User: The only tryptophan in this target, a stretch of a Flavobacteriaceae Gfo/Idh/MocA family oxidoreductase, lies on a strand at the binding site.

Target: MKTIKWGIIGLGKIANKFAQDIQVVDNCQLYAVASRHQEKANSFAKLHNATKAYGNYEDLITDPNIDAVYIATPHSFHKEYSILCLNHKKAVLCEKP

Starting 84-residue minibinder: QKKPKKKLSSSGRKISLMAEKIQEIKETGKPPSDKEYEKAQKEISKLGGYVVPYDPNEKEEKSPKKYEKAEKLYEKFQKKFYNQ

Backbone model:
Amino acid sequence: MKTIKWGIIGLGKIANKFAQDIQVVDNCQLYAVASRHQEKANSFAKLHNATKAYGNYEDLITDPNIDAVYIATPHSFHKEYSILCLNHKKAVLCEKP
Amino acid sequence: QKKPKKKLSSSGRKISLMAEKIQEIKETGKPPSDKEYEKAQKEISKLGGYVVPYDPNEKEEKSPKKYEKAEKLYEKFQKKFYNQ
């Protein structure tokens, strides 16, 4: 059984909860996090032990090591980033509006 | 020797459920059926989220037609489960 590698885009309060919960799920790893600001991504990655920190969402979404993406951006961006993830064969989890 | 599963929060259950489905898809090469996806979506919806399914056998394409296909898939699930 291989580890499922997760990415998070949008690094607000809801993303912190999700990042914590990934830590306690067997066979899951928080692999990457992305923000529009590199410093925010770096700090979030350090806090949650993510392997990669990206300063934009596209670099995370195109990373071939990532299996699934949690979209925690404002709802207006969910469609665009969901479609981009699907184009890169990634499973997508969104928060309900 | 099997270890007992950890007790999970509602968010952890969403993650675990998705991880199991992704692993199954990777091992079998089969996309989830509409019924399997609907079951997973109902569970995740109770936890405040939704899943957008993907087809692991779909070839990568760098053209606008690939975006159109992904957009149709996204809209199908939005209308079926969220009507937005």
């Amino acid at each position: 059984m291989k580890t499922i590698k997760w990415g998070i885009i949008g690094l607000g309060k809801i993303a912190n909860k999700f990042a914590q919960d990934i830590q306690v799920v067997d066979n899951c790893q928080l692999y990457a996090v992305a923000s529009r600001h590199q410093e925010k991504a770096n700090s979030f990655a350090k806090l949650h032990n993510a392997t990669k920190a990206y300063g934009n969402y596209e670099d995370l979404i195109t990373d071939p090591n990532i299996d699934a993406v949690y979209i925690a951006t404002p709802h207006s961006f969910h469609k665009e980033y969901s479609i981009l993830c699907l184009n890169h064969k990634k499973a997508v989890l969104c928060e309900k509006p | 020797q099997k270890k007992p599963k950890k007790k999970l929060s509602s968010s952890g259950r969403k993650i675990s459920l998705m991880a199991e489905k992704i692993q199954e898809i990777k091992e079998t090469g089969k996309p989830p059926s509409d019924k399997e996806y609907e079951k997973a979506q109902k569970e995740i919806s109770k936890l405040g989220g939704y899943v957008v399914p993907y087809d692991p056998n779909e070839k990568e394409e760098k053209s606008p037609k690939k975006y159109e296909k992904a957009e149709k898939l996204y809209e199908k699930f939005q209308k079926k489960f969220y009507n937005q």

How do they meet?

Expert: Structures and binding effects here are all computed, not measured. The binder's first helix lays Ile15 and Met18 against that tryptophan, Trp6. A binder loop follows the target strand around Val92, and the third helix covers target Lys79 to Asn87.

User: Each round changes the best binder so far, the parent sequence. What is your verdict on isoleucine 15 to leucine with glycine 48 to histidine?

Expert: Neutral; predicted binding is flat, so the parent stays. Leu15 keeps the hydrophobic patch around target Trp6 and Phe18, though it loses Cys28. His48 gives up a backbone hydrogen bond to target Lys96.

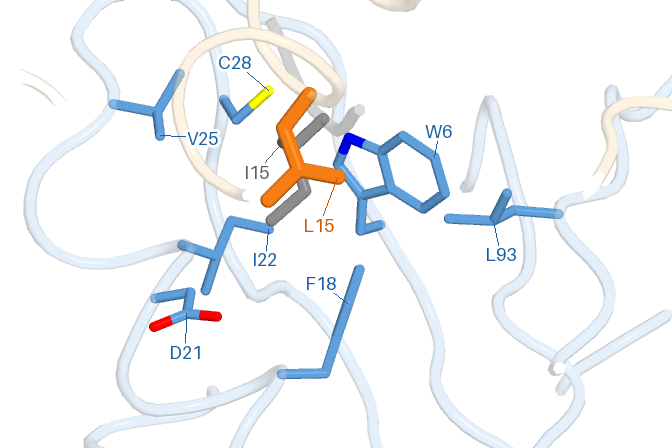
Isoleucine 15 to leucine near target Trp6 and Phe18, with the old side chain gray, the new orange and target residues blue. The close-ups each come from a single predicted structure, whose polar contacts are dashed; the description keeps to bonds found in a majority of the models.

User: Is glutamate 71 to aspartate with tyrosine 82 to tryptophan likely to gain or lose affinity?

Expert: Likely neither; predicted affinity holds. The shorter Asp71 loses the salt bridge to target Lys79, while Trp82 reaches target Lys96. These may offset each other, or both may matter little.

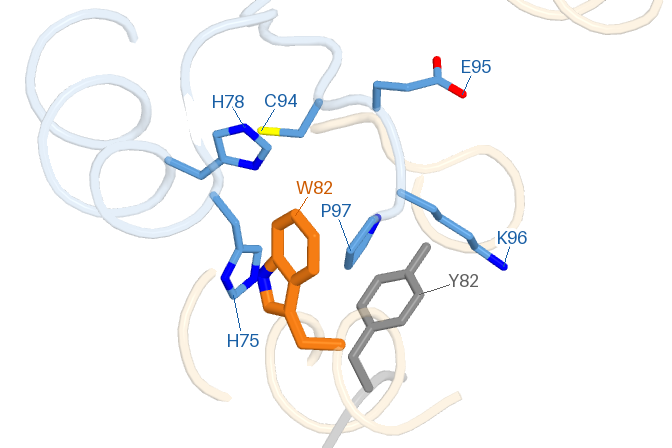
Tyrosine 82 to tryptophan near target His75 and Lys96.

User: True or false: isoleucine 22 to asparagine with tyrosine 82 to leucine weakens binding.

Expert: False; predicted binding barely shifts. The polar Asn22 keeps target Ile4 but loses Ala91. Leu82, like the tyrosine, finds no lasting partner.

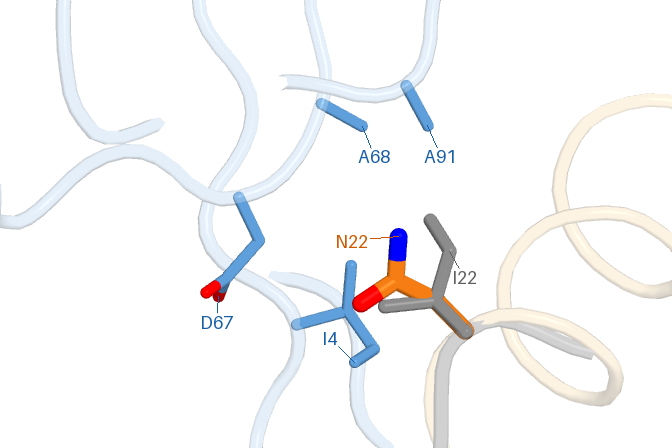
Isoleucine 22 to asparagine near target Ile4 and Ala91.

User: What about lysine 3 to leucine with glutamine 23 to asparagine?

Expert: Favourable; predicted binding goes up, and this becomes the parent sequence. Unlike the lysine, Leu3 rests against target Val24 and pairs backbones with it. Asn23 turns a glancing approach into contact with target Met1 and Ile4 and a hydrogen bond to the target's Lys2 backbone. The binder's own Lys2 also hydrogen-bonds to the backbone of target Gln23 and Val25, anchoring the N-terminal tail. Either change could be responsible.

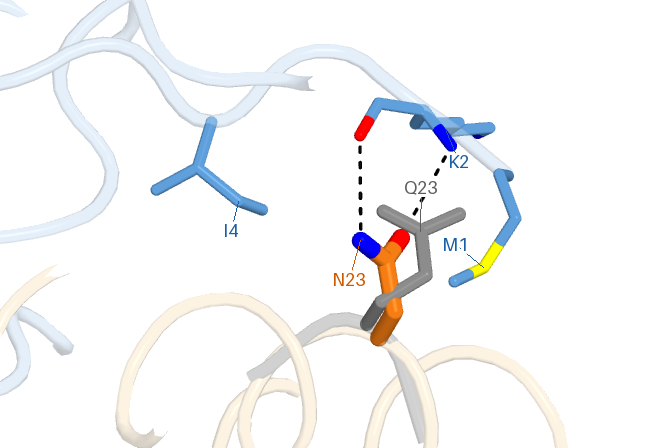
Glutamine 23 to asparagine near target Met1, Lys2 and Ile4.

User: Assess leucine 8 to isoleucine with isoleucine 15 to phenylalanine.

Expert: Likely to lose affinity. Ile8 only grazes target Val24, where leucine covered Val24 and Val25. Phe15 reaches target Leu93 but leaves Trp6, Val25 and Cys28, suggesting that the ring fits poorly. The binder's Lys2 anchor also lets go.

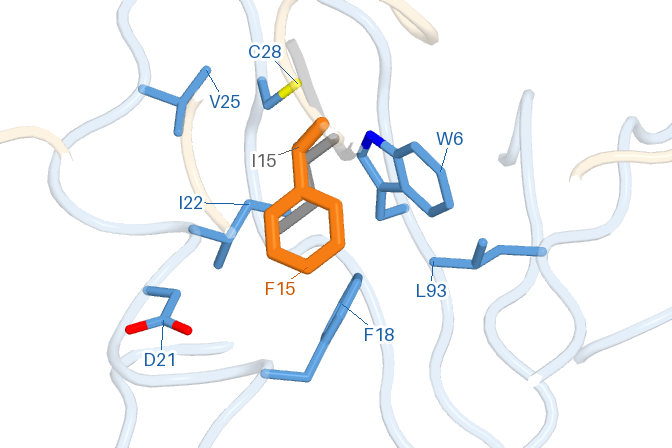
Isoleucine 15 to phenylalanine near target Trp6, Phe18 and Leu93.

User: True or false: glycine 12 to glutamate with glutamate 58 to aspartate weakens binding.

Expert: True, it is predicted to weaken. Glu12 adds contact with target Val24 and Val25 but brings a negative charge beside Asp21, a plausible repulsion. Asp58 keeps the backbone hydrogen bond to target Lys89. The tail anchor is lost.

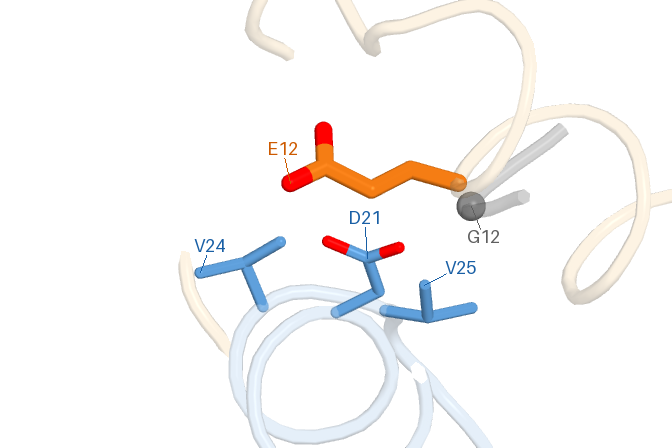
Glycine 12 to glutamate near target Asp21, Val24 and Val25.

User: Your verdict on serine 16 to isoleucine with tyrosine 54 to glutamine?

Expert: Unfavourable; predicted binding goes down. Ile16 sits more closely against target Val25, and Gln54 adds a hydrogen bond to the target's Lys89 backbone. These gains don't explain the drop, though the loss of the tail anchor might.

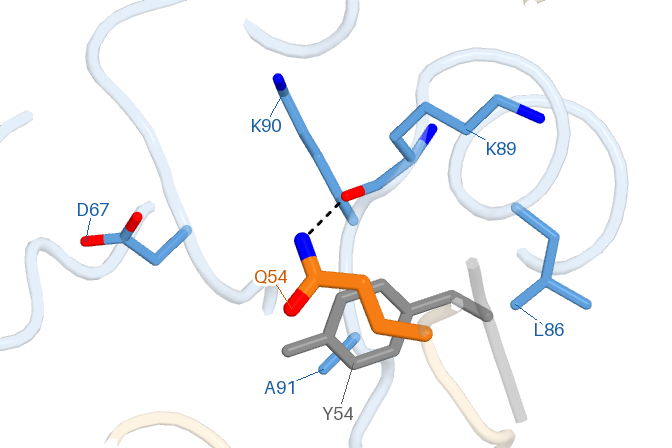
Tyrosine 54 to glutamine near target Lys89, Lys90 and Ala91.

User: Does isoleucine 22 to tyrosine with valine 52 to glycine gain or lose affinity?

Expert: It is expected to lose. Tyr22 retains target Ile4 and Ala91, but Gly52 has no side chain to cover target Leu86 and may loosen the loop. Binder Lys26 also loses its salt bridge to target Asp67.

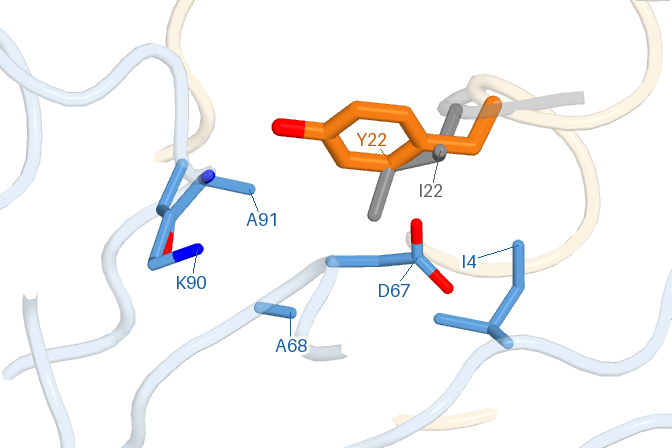
Isoleucine 22 to tyrosine near target Ile4 and Ala91.

User: True or false: lysine 14 to tyrosine with asparagine 23 to tyrosine weakens binding.

Expert: True, predicted binding becomes far weaker. Tyr23 touches target Lys2 but forfeits the backbone hydrogen bond, along with Met1 and Ile4; it may be too bulky here. Tyr14 loses lysine's faint contact with target Leu93, and the tail anchor goes.

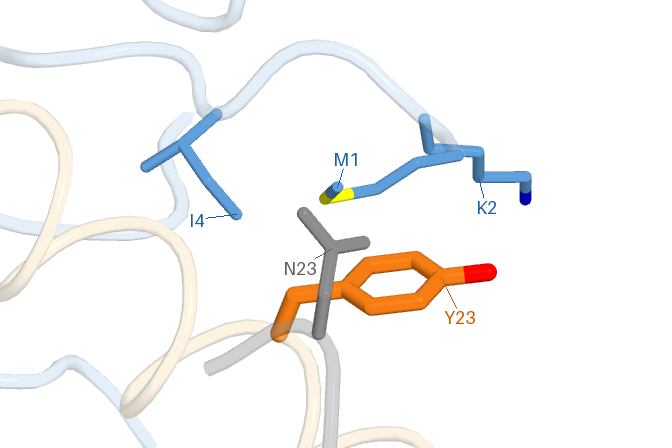
Asparagine 23 to tyrosine near target Met1, Lys2 and Ile4.

User: How would you judge lysine 66 to leucine with tyrosine 82 to lysine?

Expert: Neutral; modelled binding is flat. Leu66 cannot keep the hydrogen bond to the target's Asn87 backbone. Lys82 drops the contacts that tyrosine makes in this parent with target His75, Lys96 and Pro97. Both sets appear dispensable.

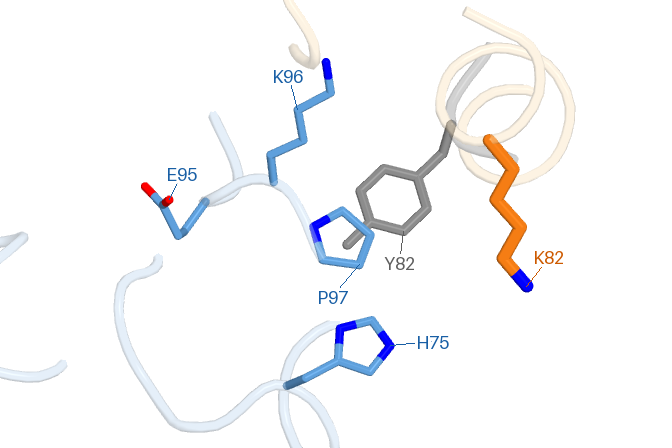
Tyrosine 82 to lysine near target His75, Lys96 and Pro97.

User: Assess glycine 12 to alanine with tyrosine 54 to phenylalanine.

Expert: Predicted affinity falls. Ala12 meets target Asp21, and Phe54 extends from target Lys89 to Lys90 and Ala91. However, binder Leu8 leaves target Val24 and Val25, perhaps displaced by the new methyl group nearby.

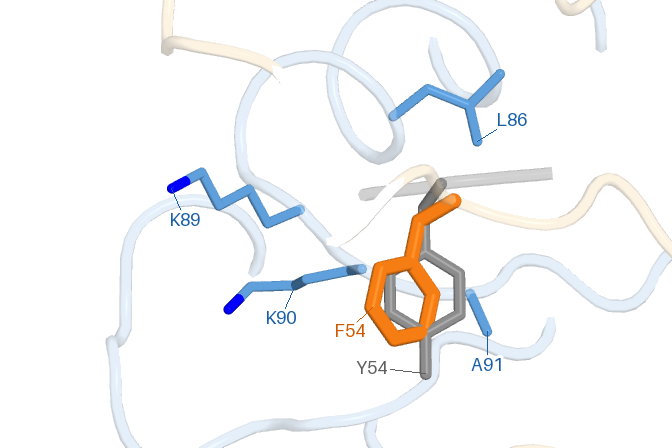
Tyrosine 54 to phenylalanine near target Lys89, Lys90 and Ala91.

User: True or false: isoleucine 15 to asparagine with methionine 18 to isoleucine weakens binding.

Expert: True, according to the prediction. Asn15 keeps only target Phe18 and Ile22, and its amide probably suits this greasy patch poorly. Ile18 holds target Trp6 and Leu93 but loses Ala91. The tail anchor is lost too.

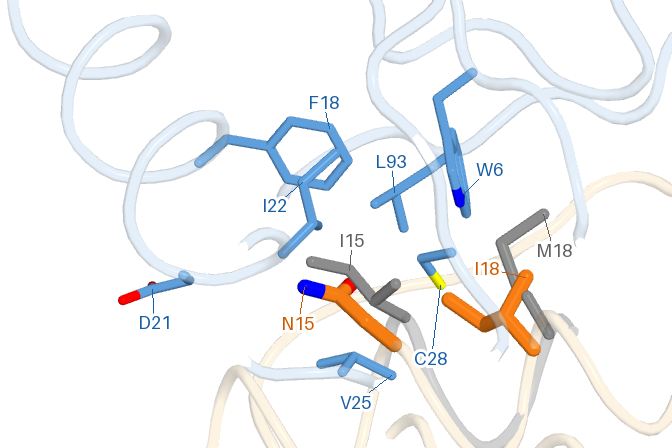
Isoleucine 15 to asparagine and methionine 18 to isoleucine near target Trp6, Phe18 and Leu93.

User: What is the verdict on serine 11 to alanine with tyrosine 50 to lysine?

Expert: Unfavourable; computed binding goes down. Ala11 lacks the hydroxyl that hydrogen-bonds to target Asp21. Lys50 pairs backbones with target Cys94, which tyrosine only brushed, but that apparently does not compensate.

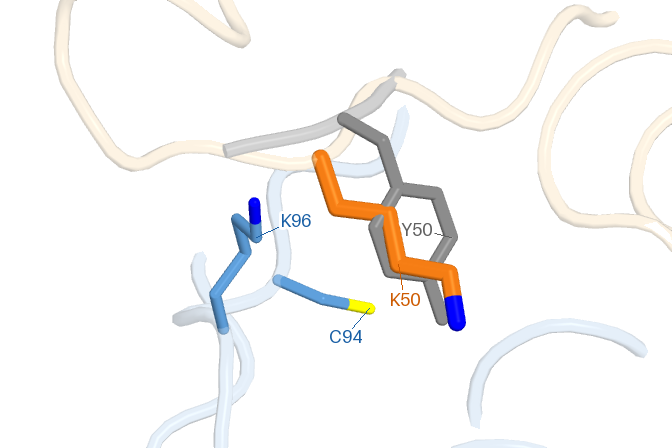
Tyrosine 50 to lysine near target Cys94 and Lys96.

User: Is phenylalanine 77 to leucine with tyrosine 82 to asparagine likely to gain or lose affinity?

Expert: Likely to gain, by a large margin, making this the parent sequence. The contacts don't explain it. Position 77 has no stable target contact before or after, and Asn82 gives up target His75, Lys96 and Pro97. Binder Tyr74 does gain target Leu86, so the third helix may settle differently.

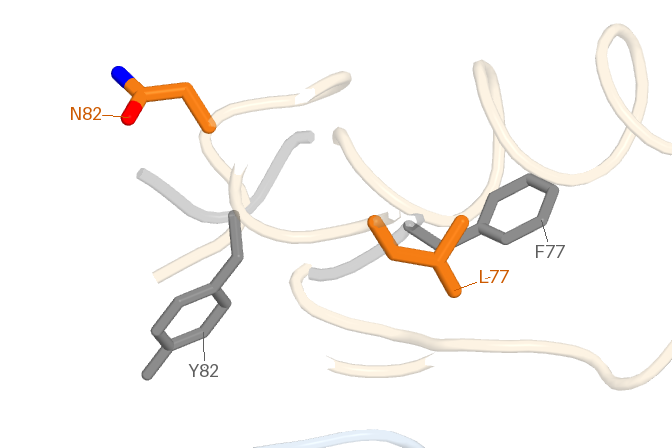
Phenylalanine 77 to leucine and tyrosine 82 to asparagine, with the old binder overlaid on the new pose and no target residue close enough to draw.

User: True or false: leucine 8 to serine with serine 16 to lysine weakens binding.

Expert: True, with a steep predicted drop. The small, polar Ser8 abandons target Val24 and Val25, and the tail anchor is lost. Lys16 merely skims Val25, as serine did, so the missing leucine seems the likelier cause.

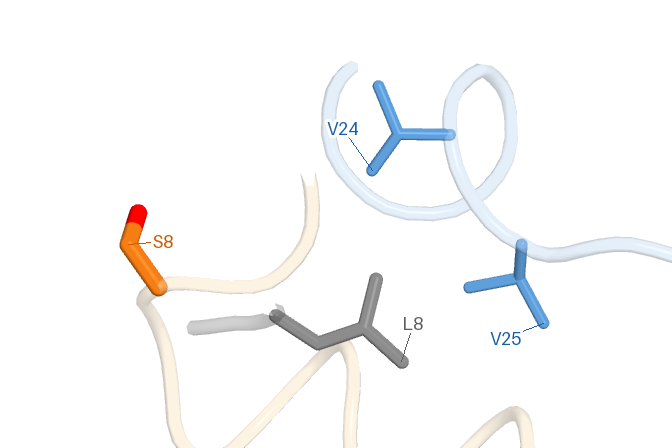
Leucine 8 to serine near target Val24 and Val25.

User: Your verdict on serine 11 to histidine with methionine 18 to isoleucine?

Expert: Unfavourable; predicted binding declines. His11 keeps the hydrogen bond to target Asp21 and adds others to target Tyr70 and Glu95, while Ile18 retains Trp6 and Leu93. Yet binder Lys2, Leu8 and Ile15 each lose some contact, so the larger ring may nudge its neighbours out of place.

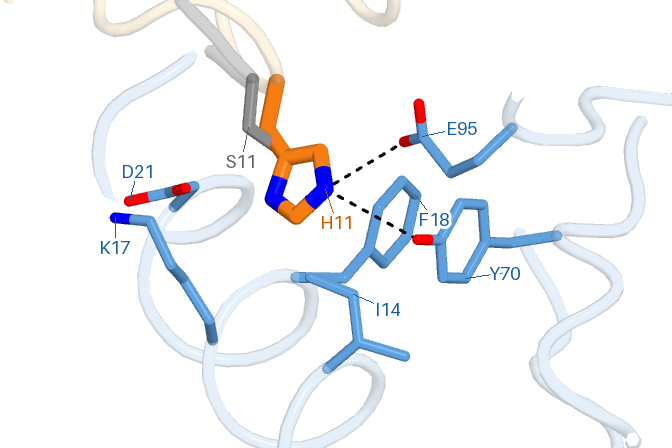
Serine 11 to histidine near target Asp21, Tyr70 and Glu95.

User: Assess glycine 12 to lysine with isoleucine 15 to alanine.

Expert: Likely to lose affinity. Lys12 lies across target Asp21, Val24 and Val25, but Ala15 reaches only Phe18, probably leaving the hydrophobic patch underfilled. The tail anchor releases again.

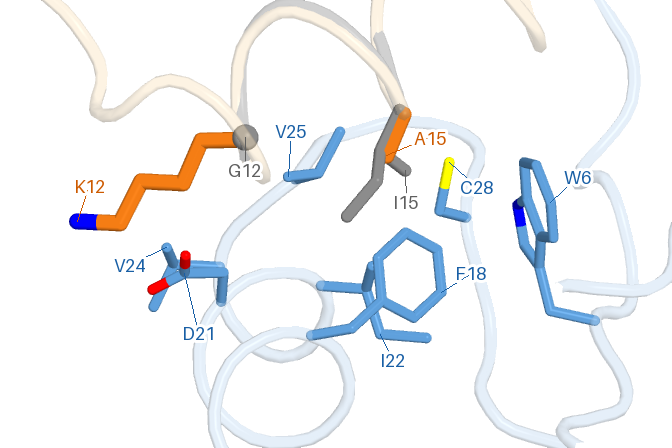
Isoleucine 15 to alanine and glycine 12 to lysine near target Trp6, Phe18 and Val25.

User: True or false: lysine 2 to phenylalanine with alanine 70 to tyrosine weakens binding.

Expert: True, it is predicted to be far weaker. Phe2 cannot make lysine's side-chain hydrogen bonds to target Gln23 and Val25, and both it and binder Leu3 detach. Tyr70 touches target Leu86 and Asn87 as alanine did, which points toward the tail.

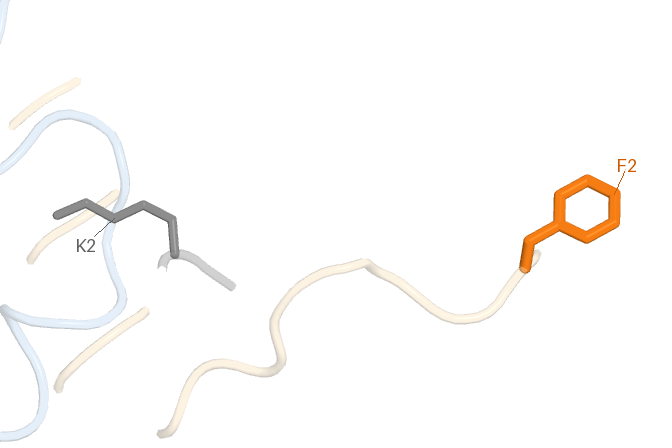
Lysine 2 to phenylalanine, with the old binder overlaid on the new pose and no target residue close enough to draw.

User: Which design is best overall?

Expert: The one carrying Leu3, Asn23, Leu77 and Asn82. It is predicted to bind far better than the start, with a confidently modelled interface.

Sequence: QKLPKKKLSSSGRKISLMAEKINEIKETGKPPSDKEYEKAQKEISKLGGYVVPYDPNEKEEKSPKKYEKAEKLYEKLQKKFNNQ

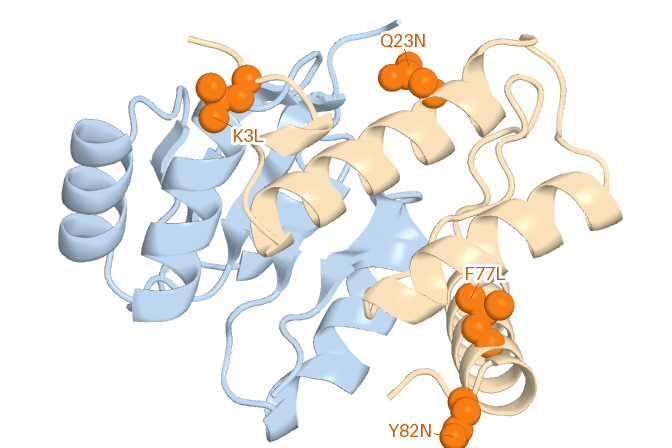
The final complex, with the target pale blue, the binder pale orange and side chains that differ from the start as orange spheres.

User: What does this target want from a binder?

Expert: Changes come in pairs, so single-position preferences are inferences. The predictions favour isoleucine or leucine at binder position 15, with Met18, over the target's Trp6 patch. They also favour a tail held along target Gln23 to Val25 by Lys2, Leu3 and Leu8; most losing designs loosen it.

Binder Ser11 supplies a small hydrogen-bond donor for target Asp21, beside a glycine at 12, and Asn23 offers a compact amide to the target's Lys2 backbone. Binder Val52 and Tyr74 provide hydrophobic cover for target Leu86. Leu77 with Asn82 is favoured despite making no steady contact.

The predictions argue against aromatic, polar or tiny residues at binder position 15, added bulk at 11, 12 or 23, and replacing Lys2, Leu8 or Val52. Extra local contacts seem a poor trade when they disturb the tail.